A phenylalanine on a β-strand marks the site on sporulation protein YabP from Eubacteriales against which this nanobody was modelled. The target sequence used may represent a single domain. All structures were predictions, and each effect on binding was assessed from the computed interface, without measurement.

Target sequence: MTDERKSSTKTPHSLILENRKLLTATGVSNVDSFDEDTIIAYTDLGEIVIKGKGLHISKLNLETGEMNLDGEINSVSYSENQSASTGFFSKLFK

Starting nanobody: QVQLQESGGGLVQAGGSLRLSCAASGSVSSSDLMGWYRQAPGKQREFVAISQGGSKSNAGSVKGRFTISRDNAKNTVYLQMNSLEPEDTAVYYCNVQVNYRQYWGQGTQVTVSA

Structure prediction before any mutation:
């Protein structure tokens, strides 16, 4: 049975990184920030931080949760955990 | 609340140019992500371009022809569309992401005739 419950993402989160040059992501609910060196986005599994050089977002559909980027990808990491991190919201209020 | 107002759409012949504008009202800063998406008849809405601070990215299909720019003093983002093709015909939507929420404009129609 397919669940009908709503979520902040359209599909489960996945990453495919090809040749350190093309990254395809699903389950992306928001993009927090981007520049040529760093892309920060949110998924149901936490905040993803992608670092590199010449990073360029080539596809972004936040209705379906798809994000593609290209460039030289040096690292991919998750920084915030599954719950709303108190650290981030502590800085935002006020 | 953020409100977005697009303008600049219209009918243009292939090879022509248009410039779209999207003025944001409410609490929008220069560090908030703003961008353009489009939806052609019978297709899903697709990414065109985004801007945040001084950074920009474009979809590959419009690279070299479309340029996003931003006037932070006016909280306005622009899309300069050159070398228009009939395949660019779509409703173009402005989008901004503020505090992890997405806001959309009503869209402006761009029609490119052969």
């Amino acid at each position: 049975m397919t669940d009908e419950r709503k979520s902040s993402t359209k599909t489960p989160h996945s990453l495919i990184l090809e040749n350190r040059k093309l990254l395809t992501a699903t389950g992306v609910s928001n993009v927090d920030s981007f520049d040529e060196d760093t892309i920060i986005a949110y998924t149901d599994l936490g905040e993803i931080v992608i670092k590199g050089k010449g990073l360029h977002i080539s596809k972004l559909n936040l209705e379906t949760g798809e994000m593609n980027l290209d460039g030289e990808i040096n690292s991919v990491s998750y920084s915030e955990n599954q719950s709303a991190s108190t650290g981030f919201f502590s800085k935002l209020f006020k | 609340q953020v409100q977005l107002q697009e303008s600049g759409g219209g009918l243009v012949q292939a090879g022509g140019s248009l410039r779209l504008s999207c003025a944001a009202s409410g609490s929008v800063s220069s560090s908030d992500l703003m961008g353009w998406y489009r939806q052609a008849p019978g297709k899903q809405r697709e990414f065109v371009a985004i801007s945040q601070g001084g950074s920009k990215s474009n979809a590959g299909s419009v690279k070299g022809r479309f340029t996003i720019s931003r006037d932070n003093a006016k909280n306005t983002v622009y899309l300069q569309m050159n070398s228009l093709e009939p395949e660019d015909t779509a409703v173009y939507y402005c989008n901004v992401q503020v505090n992890y929420r997405q806001y959309w404009g009503q869209g402006t129609q761009v029609t490119v005739s052969a």

Residues were numbered sequentially along each chain, without an antibody numbering scheme. In the starting model, the nanobody's CDR2 lay against target Phe34 and Ile57, and CDR1 Leu33 met target Val31 and Phe34. Framework Phe47 covered target Ile57 to Leu60, while CDR3 reached target Asn30, Val31, Tyr42 and Leu62. Every replacement was made in the nanobody. Each mutant was built from and compared with the best design up to that point, termed the reference.

## Mutant 1

With p.Asn58Ser in CDR2 and p.Tyr100Arg in CDR3, the mutant ranked higher than the starting design. Nanobody Ser58 preserved the backbone hydrogen bond to target His56. Tyr100 had rested against target Asn30 and Tyr42, whereas Arg100 stayed against Tyr42 and formed hydrogen bonds with both residues. Arginine's reach and polar tip may have suited this polar patch, although the replacements were not tested separately. Nanobody Ile50 lost contact with target Leu60. Both replacements entered the reference.

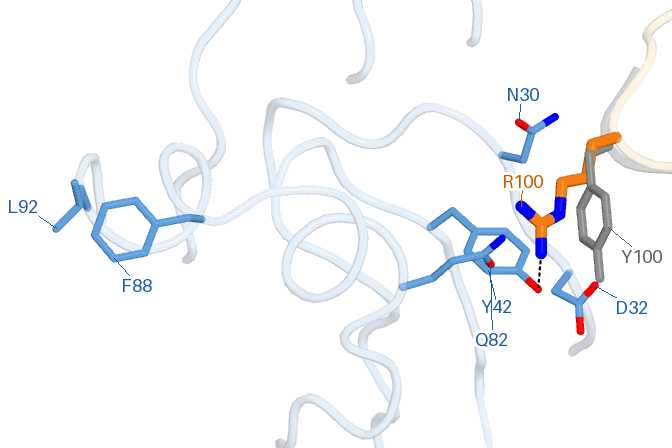
Close-up of p.Tyr100Arg with target Asn30, Asp32 and Tyr42, showing the old side chain in gray, the new one in orange and target residues in blue. Only one of the repeated predictions is pictured each time, with dashes for its possible hydrogen bonds; only those that persist from model to model count as bonds in the text.

## Mutant 2

The CDR2 replacements p.Ile50Phe, p.Ser51Trp and p.Ser57Asn were together predicted to be very harmful. No reliable complex emerged. In the reference, nanobody Ile50 lay against target Phe34, Ser51 only grazed it, and Ser57 contacted target Ile57 and hydrogen-bonded to its backbone. All three side chains grew, so crowding was a plausible but unconfirmed cause.

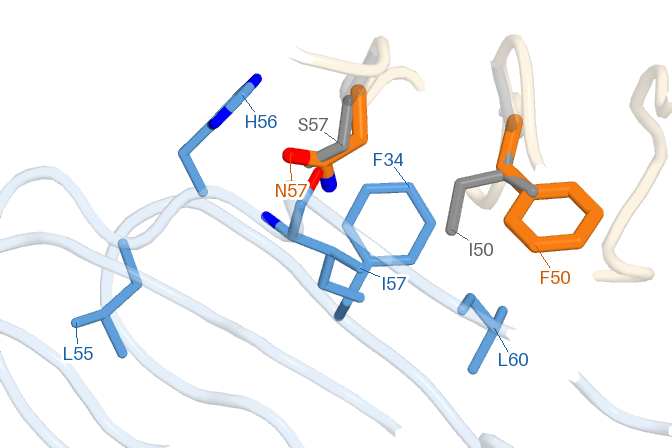
Replacements p.Ser57Asn and p.Ile50Phe, overlaid on the reference pose, with target Phe34, Ile57 and Leu60.

## Mutant 3

Combining p.Ser57Glu and p.Ser58Asn in CDR2 gave a mutant that ranked far lower. Its position on the target could not be modelled with confidence. Asn58 had already made the backbone bond to target His56 in the starting design, which made Glu57 the likelier cause. A long, charged side chain may have fitted poorly where serine had nestled against target Ile57.

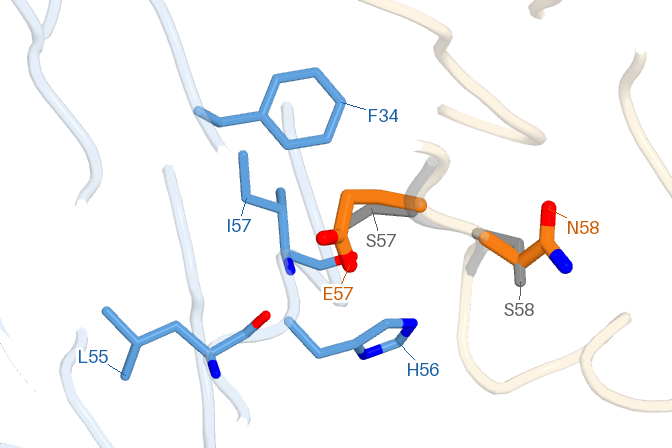
Replacements p.Ser57Glu and p.Ser58Asn, overlaid on the reference pose, with target Phe34, His56 and Ile57.

## Mutant 4

Together, p.Leu33Ile in CDR1 and p.Gln97Leu and p.Val98Ile in CDR3 were predicted to be helpful. Nanobody Ile33 retained leucine's contacts with target Val31 and Phe34. Gln97 had hydrogen-bonded to target Asn30 and the Val31 backbone; Leu97 gave up these bonds and settled against target Leu62. Nanobody Arg100 gained packing against target Asn30, and position 98 still had no consistent contact. The leucine pairing suggested that nonpolar contact could make up for lost hydrogen bonds here, though no replacement could be credited alone. All three were carried forward.

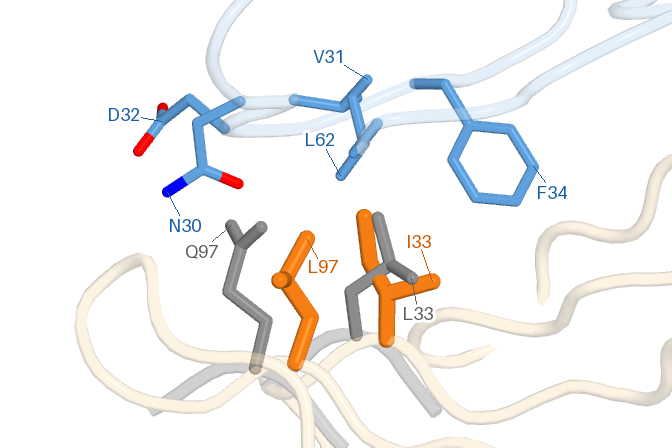
Replacements p.Leu33Ile and p.Gln97Leu with target Asn30, Val31, Phe34 and Leu62.

## Mutant 5

A mutant carrying p.Val28Ile in CDR1, p.Ser58Pro in CDR2 and p.Leu97Glu in CDR3 ranked far below the reference. Its binding mode was unresolved. Nanobody Val28 had made no stable target contact. Proline, with its constrained ring and no amide hydrogen, could have disturbed the backbone bond to target His56, while glutamate would have brought a charge beside nonpolar target Leu62.

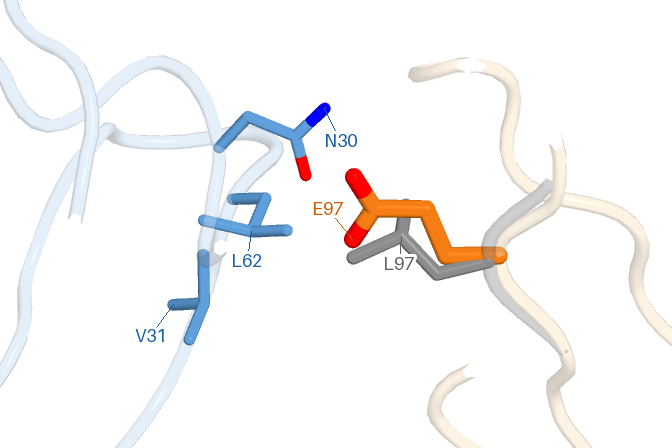
Replacement p.Leu97Glu, overlaid on the reference pose, with target Asn30, Val31 and Leu62.

## Mutant 6

Introducing p.Ser51Thr and p.Lys56Thr into CDR2 produced a higher-ranking mutant. Before and after, nanobody position 51 only brushed target Phe34, and position 56 was similarly marginal to target Phe34 and His56. The contacts therefore did not explain the gain. Threonine favors extended backbones and might have steadied the CDR2 hairpin. Both threonines were retained in the new reference.

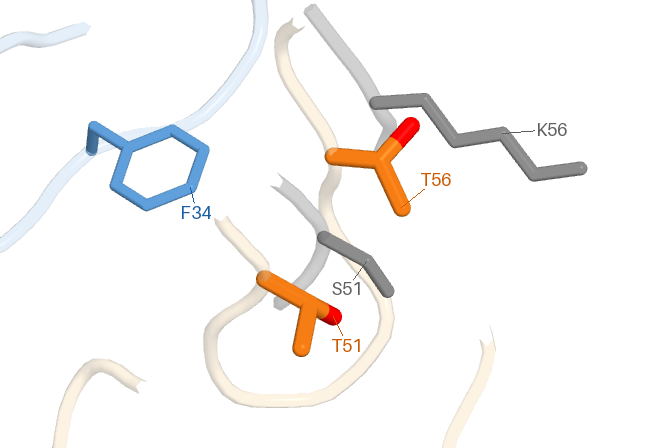
Replacements p.Lys56Thr and p.Ser51Thr with target Phe34.

## Mutant 7

The pair p.Ser31Thr in CDR1 and p.Ser57Thr in CDR2 was predicted to be strongly harmful. Nanobody position 31 lacked a lasting contact with either residue. Thr57 kept serine's packing and backbone hydrogen bond with target Ile57 and additionally met target Phe34, but the nanobody shifted on the target. The extra methyl group may have been too much for a snug site, although an indirect effect of Thr31 was not excluded.

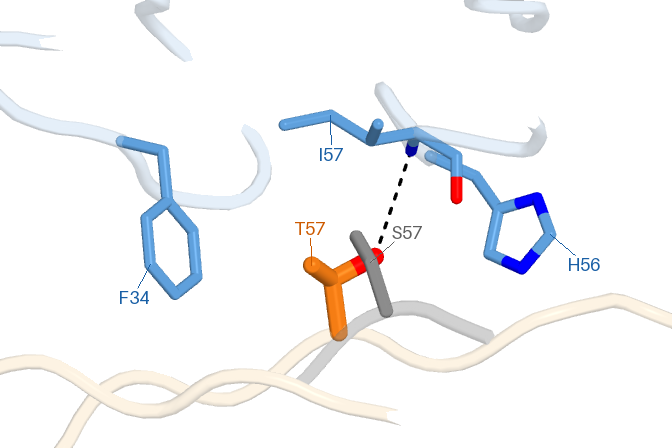
Replacement p.Ser57Thr with target Phe34, His56 and Ile57.

## Mutant 8

With p.Ile33Val in CDR1 and p.Gln52His and p.Ala59Leu in CDR2, the design ranked much lower. The shorter Val33 still reached target Phe34 but no longer Val31. His52 preserved glutamine's packing against target Ser33 and Phe34 and the bond to the Phe34 backbone, but lost the bond to the Asp32 backbone. Nanobody position 59 remained peripheral to target Ser58, and framework Phe47 lost contact with target Ile57. These losses probably contributed jointly.

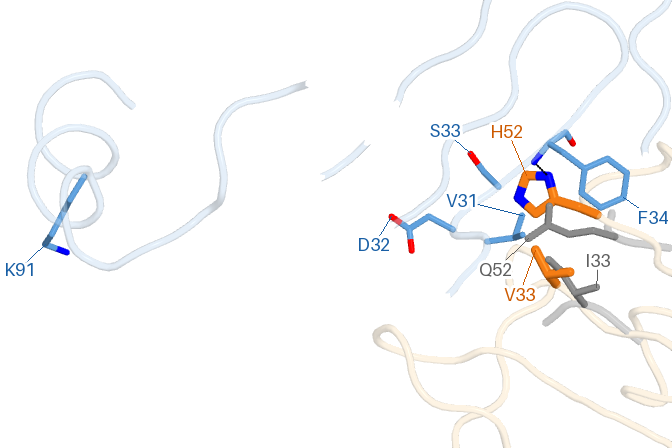
Replacements p.Gln52His and p.Ile33Val with target Val31, Asp32, Ser33 and Phe34.

## Mutant 9

Replacements p.Ile33Arg, p.Thr51Pro and p.Arg100Asn, one in each CDR, were predicted to be severely harmful. The nanobody moved, leaving Arg33 only skimming target Val31, Leu60 and Leu62, where isoleucine had packed against Val31 and Phe34. Pro51 was marginal to target Ser33, and Asn100 lost target Tyr42, merely grazing Ser29 and Asn30.

Nanobody Ile50 left target Phe34, and Gln52 exchanged its bonds to the target Asp32 and Phe34 backbone for one at Asp35. A new bond from nanobody Tyr37 to the target Leu60 backbone evidently did not compensate. A charge facing the nonpolar patch was one possible trigger for the rearrangement.

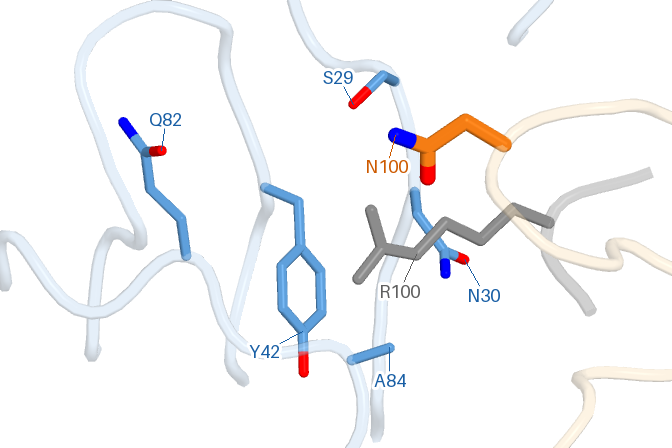
Replacement p.Arg100Asn with target Ser29, Asn30 and Tyr42.

## Mutant 10

When p.Ile33Leu in CDR1 was joined by p.Arg100Tyr and p.Gln102Glu in CDR3, the mutant ranked far lower. No trustworthy placement was obtained. Leu33 and Tyr100 had both made target contacts in the starting design, so the new feature was Glu102. Glutamine there had lain against target Leu62, and a negative charge might have been unwelcome beside that residue and neighboring target Glu63. The two reversions could also have contributed.

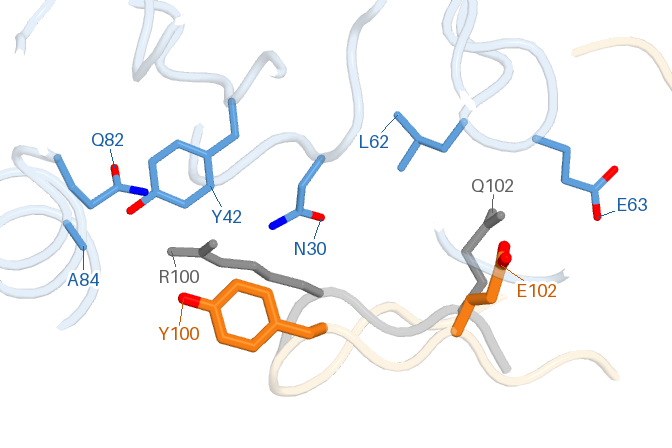
Replacements p.Arg100Tyr and p.Gln102Glu, overlaid on the reference pose, with target Asn30, Tyr42, Leu62 and Glu63.

## Mutant 11

In CDR2, p.Ile50Trp with p.Ser58Met was predicted to be highly harmful. The model gave no dependable arrangement of the two chains. Nanobody Ile50 had fitted against target Phe34, and tryptophan may have overfilled that space, as phenylalanine might have in mutant 2. Methionine's effect on the backbone bond to target His56 remained unknown.

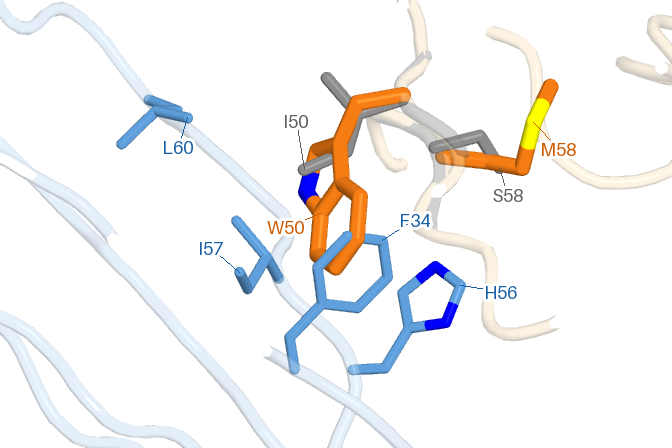
Replacements p.Ile50Trp and p.Ser58Met, overlaid on the reference pose, with target Phe34, His56 and Ile57.

## Mutant 12

The mutant bearing p.Ile50Leu and p.Gln52Ser in CDR2 ranked much lower than the reference. Both new residues still contacted target Phe34. Ser52, however, lacked glutamine's hydrogen bonds to the target Asp32 and Phe34 backbone and its packing against target Ser33. As in mutant 8, this suggested that glutamine's length and amide group suited the strand, though Leu50 might have shared responsibility.

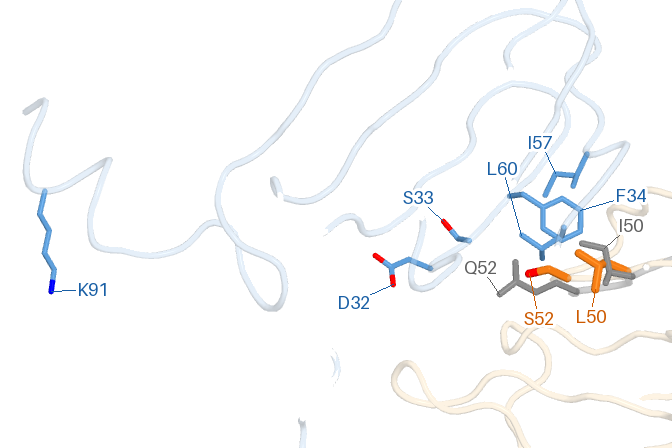
Replacements p.Gln52Ser and p.Ile50Leu with target Asp32, Ser33 and Phe34.

## Mutant 13

Adding p.Thr56Trp and p.Ser58Ile to CDR2 was predicted to be harmful. Trp56, like threonine, stayed at the fringe of target Phe34 and His56, and Ile58 maintained the backbone bond to target His56. The larger nonpolar side chains thus gained no new packing, but the contacts offered no clear reason for the decline.

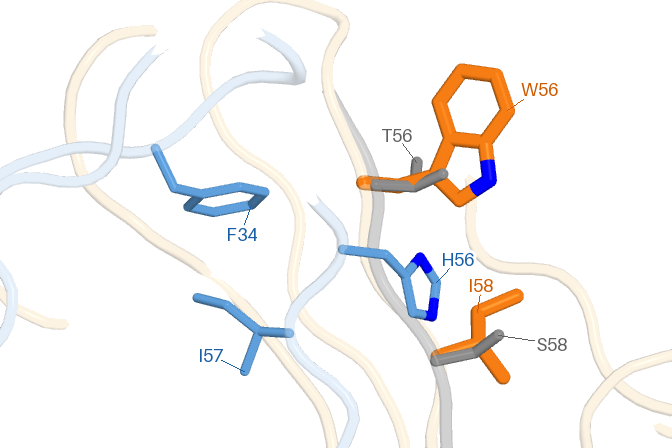
Replacements p.Ser58Ile and p.Thr56Trp with target Phe34, His56 and Ile57.

## Mutant 14

The combination of p.Ile33Ser in CDR1, p.Thr56Pro in CDR2 and p.Leu97Gly in CDR3 ranked far lower. The predicted docking was too uncertain to interpret. Serine and glycine removed the nonpolar side chains that had covered target Val31, Phe34 and Leu62, a likely cost. Proline, at a position with little target contact, might also have distorted CDR2.

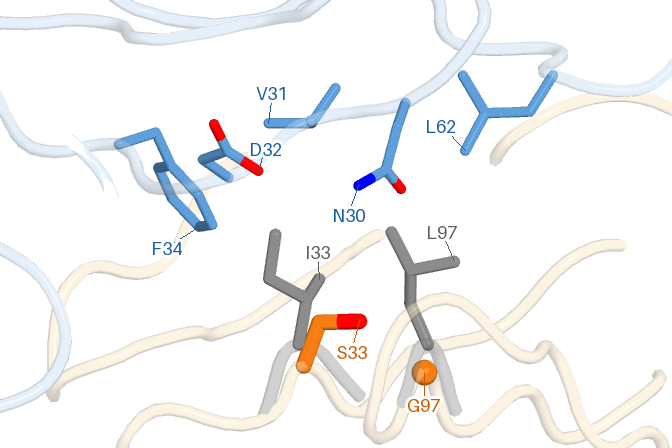
Replacements p.Ile33Ser and p.Leu97Gly, overlaid on the reference pose, with target Val31, Phe34 and Leu62.

## Mutant 15

Paired in CDR2, p.Thr51Trp and p.Ser57Asn were predicted to be very harmful. Trp51 made no more than threonine's glancing contact with target Phe34. Asn57 retained serine's interactions with target Ile57 and also pressed against target Phe34 and His56. As with Thr57, added contact accompanied a worse result, consistent with limited room, although the bulky Trp51 could have disturbed the nanobody itself.

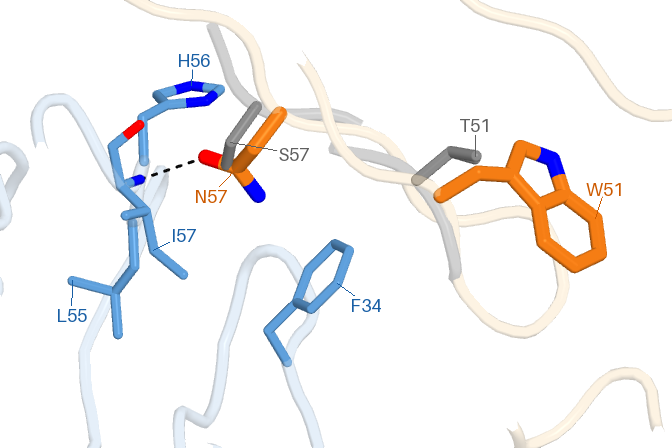
Replacements p.Ser57Asn and p.Thr51Trp with target Phe34, His56 and Ile57.

## Mutant 16

With p.Ile33Met in CDR1 and p.Gln102Phe in CDR3, the mutant ranked far beneath the reference. No convincing complex was predicted. Nanobody Ile33 had lain against target Val31 and Phe34, and Gln102 against target Leu62. Both new residues were nonpolar, so hydrophobicity alone appeared insufficient; methionine's flexibility or phenylalanine's bulk may have spoiled the fit.

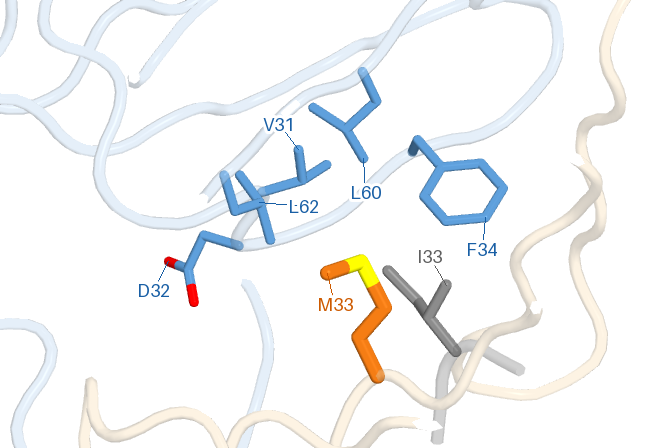
Replacement p.Ile33Met, overlaid on the reference pose, with target Val31, Phe34 and Leu62.

## Final design and site preferences

Mutant 6 was the best design overall, ranking far higher than the start with a confidently predicted interface. It carried p.Leu33Ile, p.Ser51Thr, p.Lys56Thr, p.Asn58Ser, p.Gln97Leu, p.Val98Ile and p.Tyr100Arg.

Final nanobody: QVQLQESGGGLVQAGGSLRLSCAASGSVSSSDIMGWYRQAPGKQREFVAITQGGSTSSAGSVKGRFTISRDNAKNTVYLQMNSLEPEDTAVYYCNVLINRRQYWGQGTQVTVSA

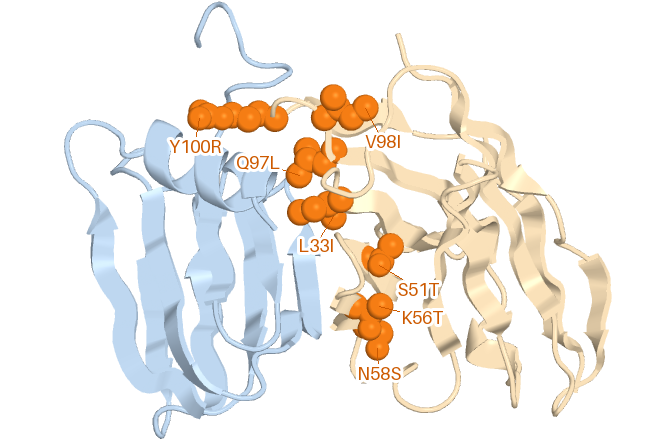
The whole final complex, with the target in pale blue, the nanobody in pale orange and side chains differing from the start as orange spheres.

Because replacements were always combined, preferences at single positions remained inferences. The predictions favored medium-sized aliphatic side chains over the target's nonpolar residues: nanobody Ile33 against Val31 and Phe34, Ile50 against Phe34, and Leu97 against Leu62. Framework Phe47 on target Ile57 to Leu60 and CDR2 Ser55 on target Phe34 and Asp35 completed this coverage, though neither was varied.

Along the target strands, the favored design bonded to the backbone through the long amide side chain of nanobody Gln52, the small Ser57 and the main chain of Ser58. It also placed a long, polar Arg100 beside target Asn30 and Tyr42, a neutral Gln102 beside target Leu62, and threonines at the peripheral nanobody positions 51 and 56.

The predictions disfavored mutants with aromatic bulk at nanobody positions 50, 51, 56 or 102, anything larger than serine at 57, or a shorter side chain at 52. They also argued against proline in CDR2, and against charged or truncated side chains facing target Val31, Phe34 and Leu62.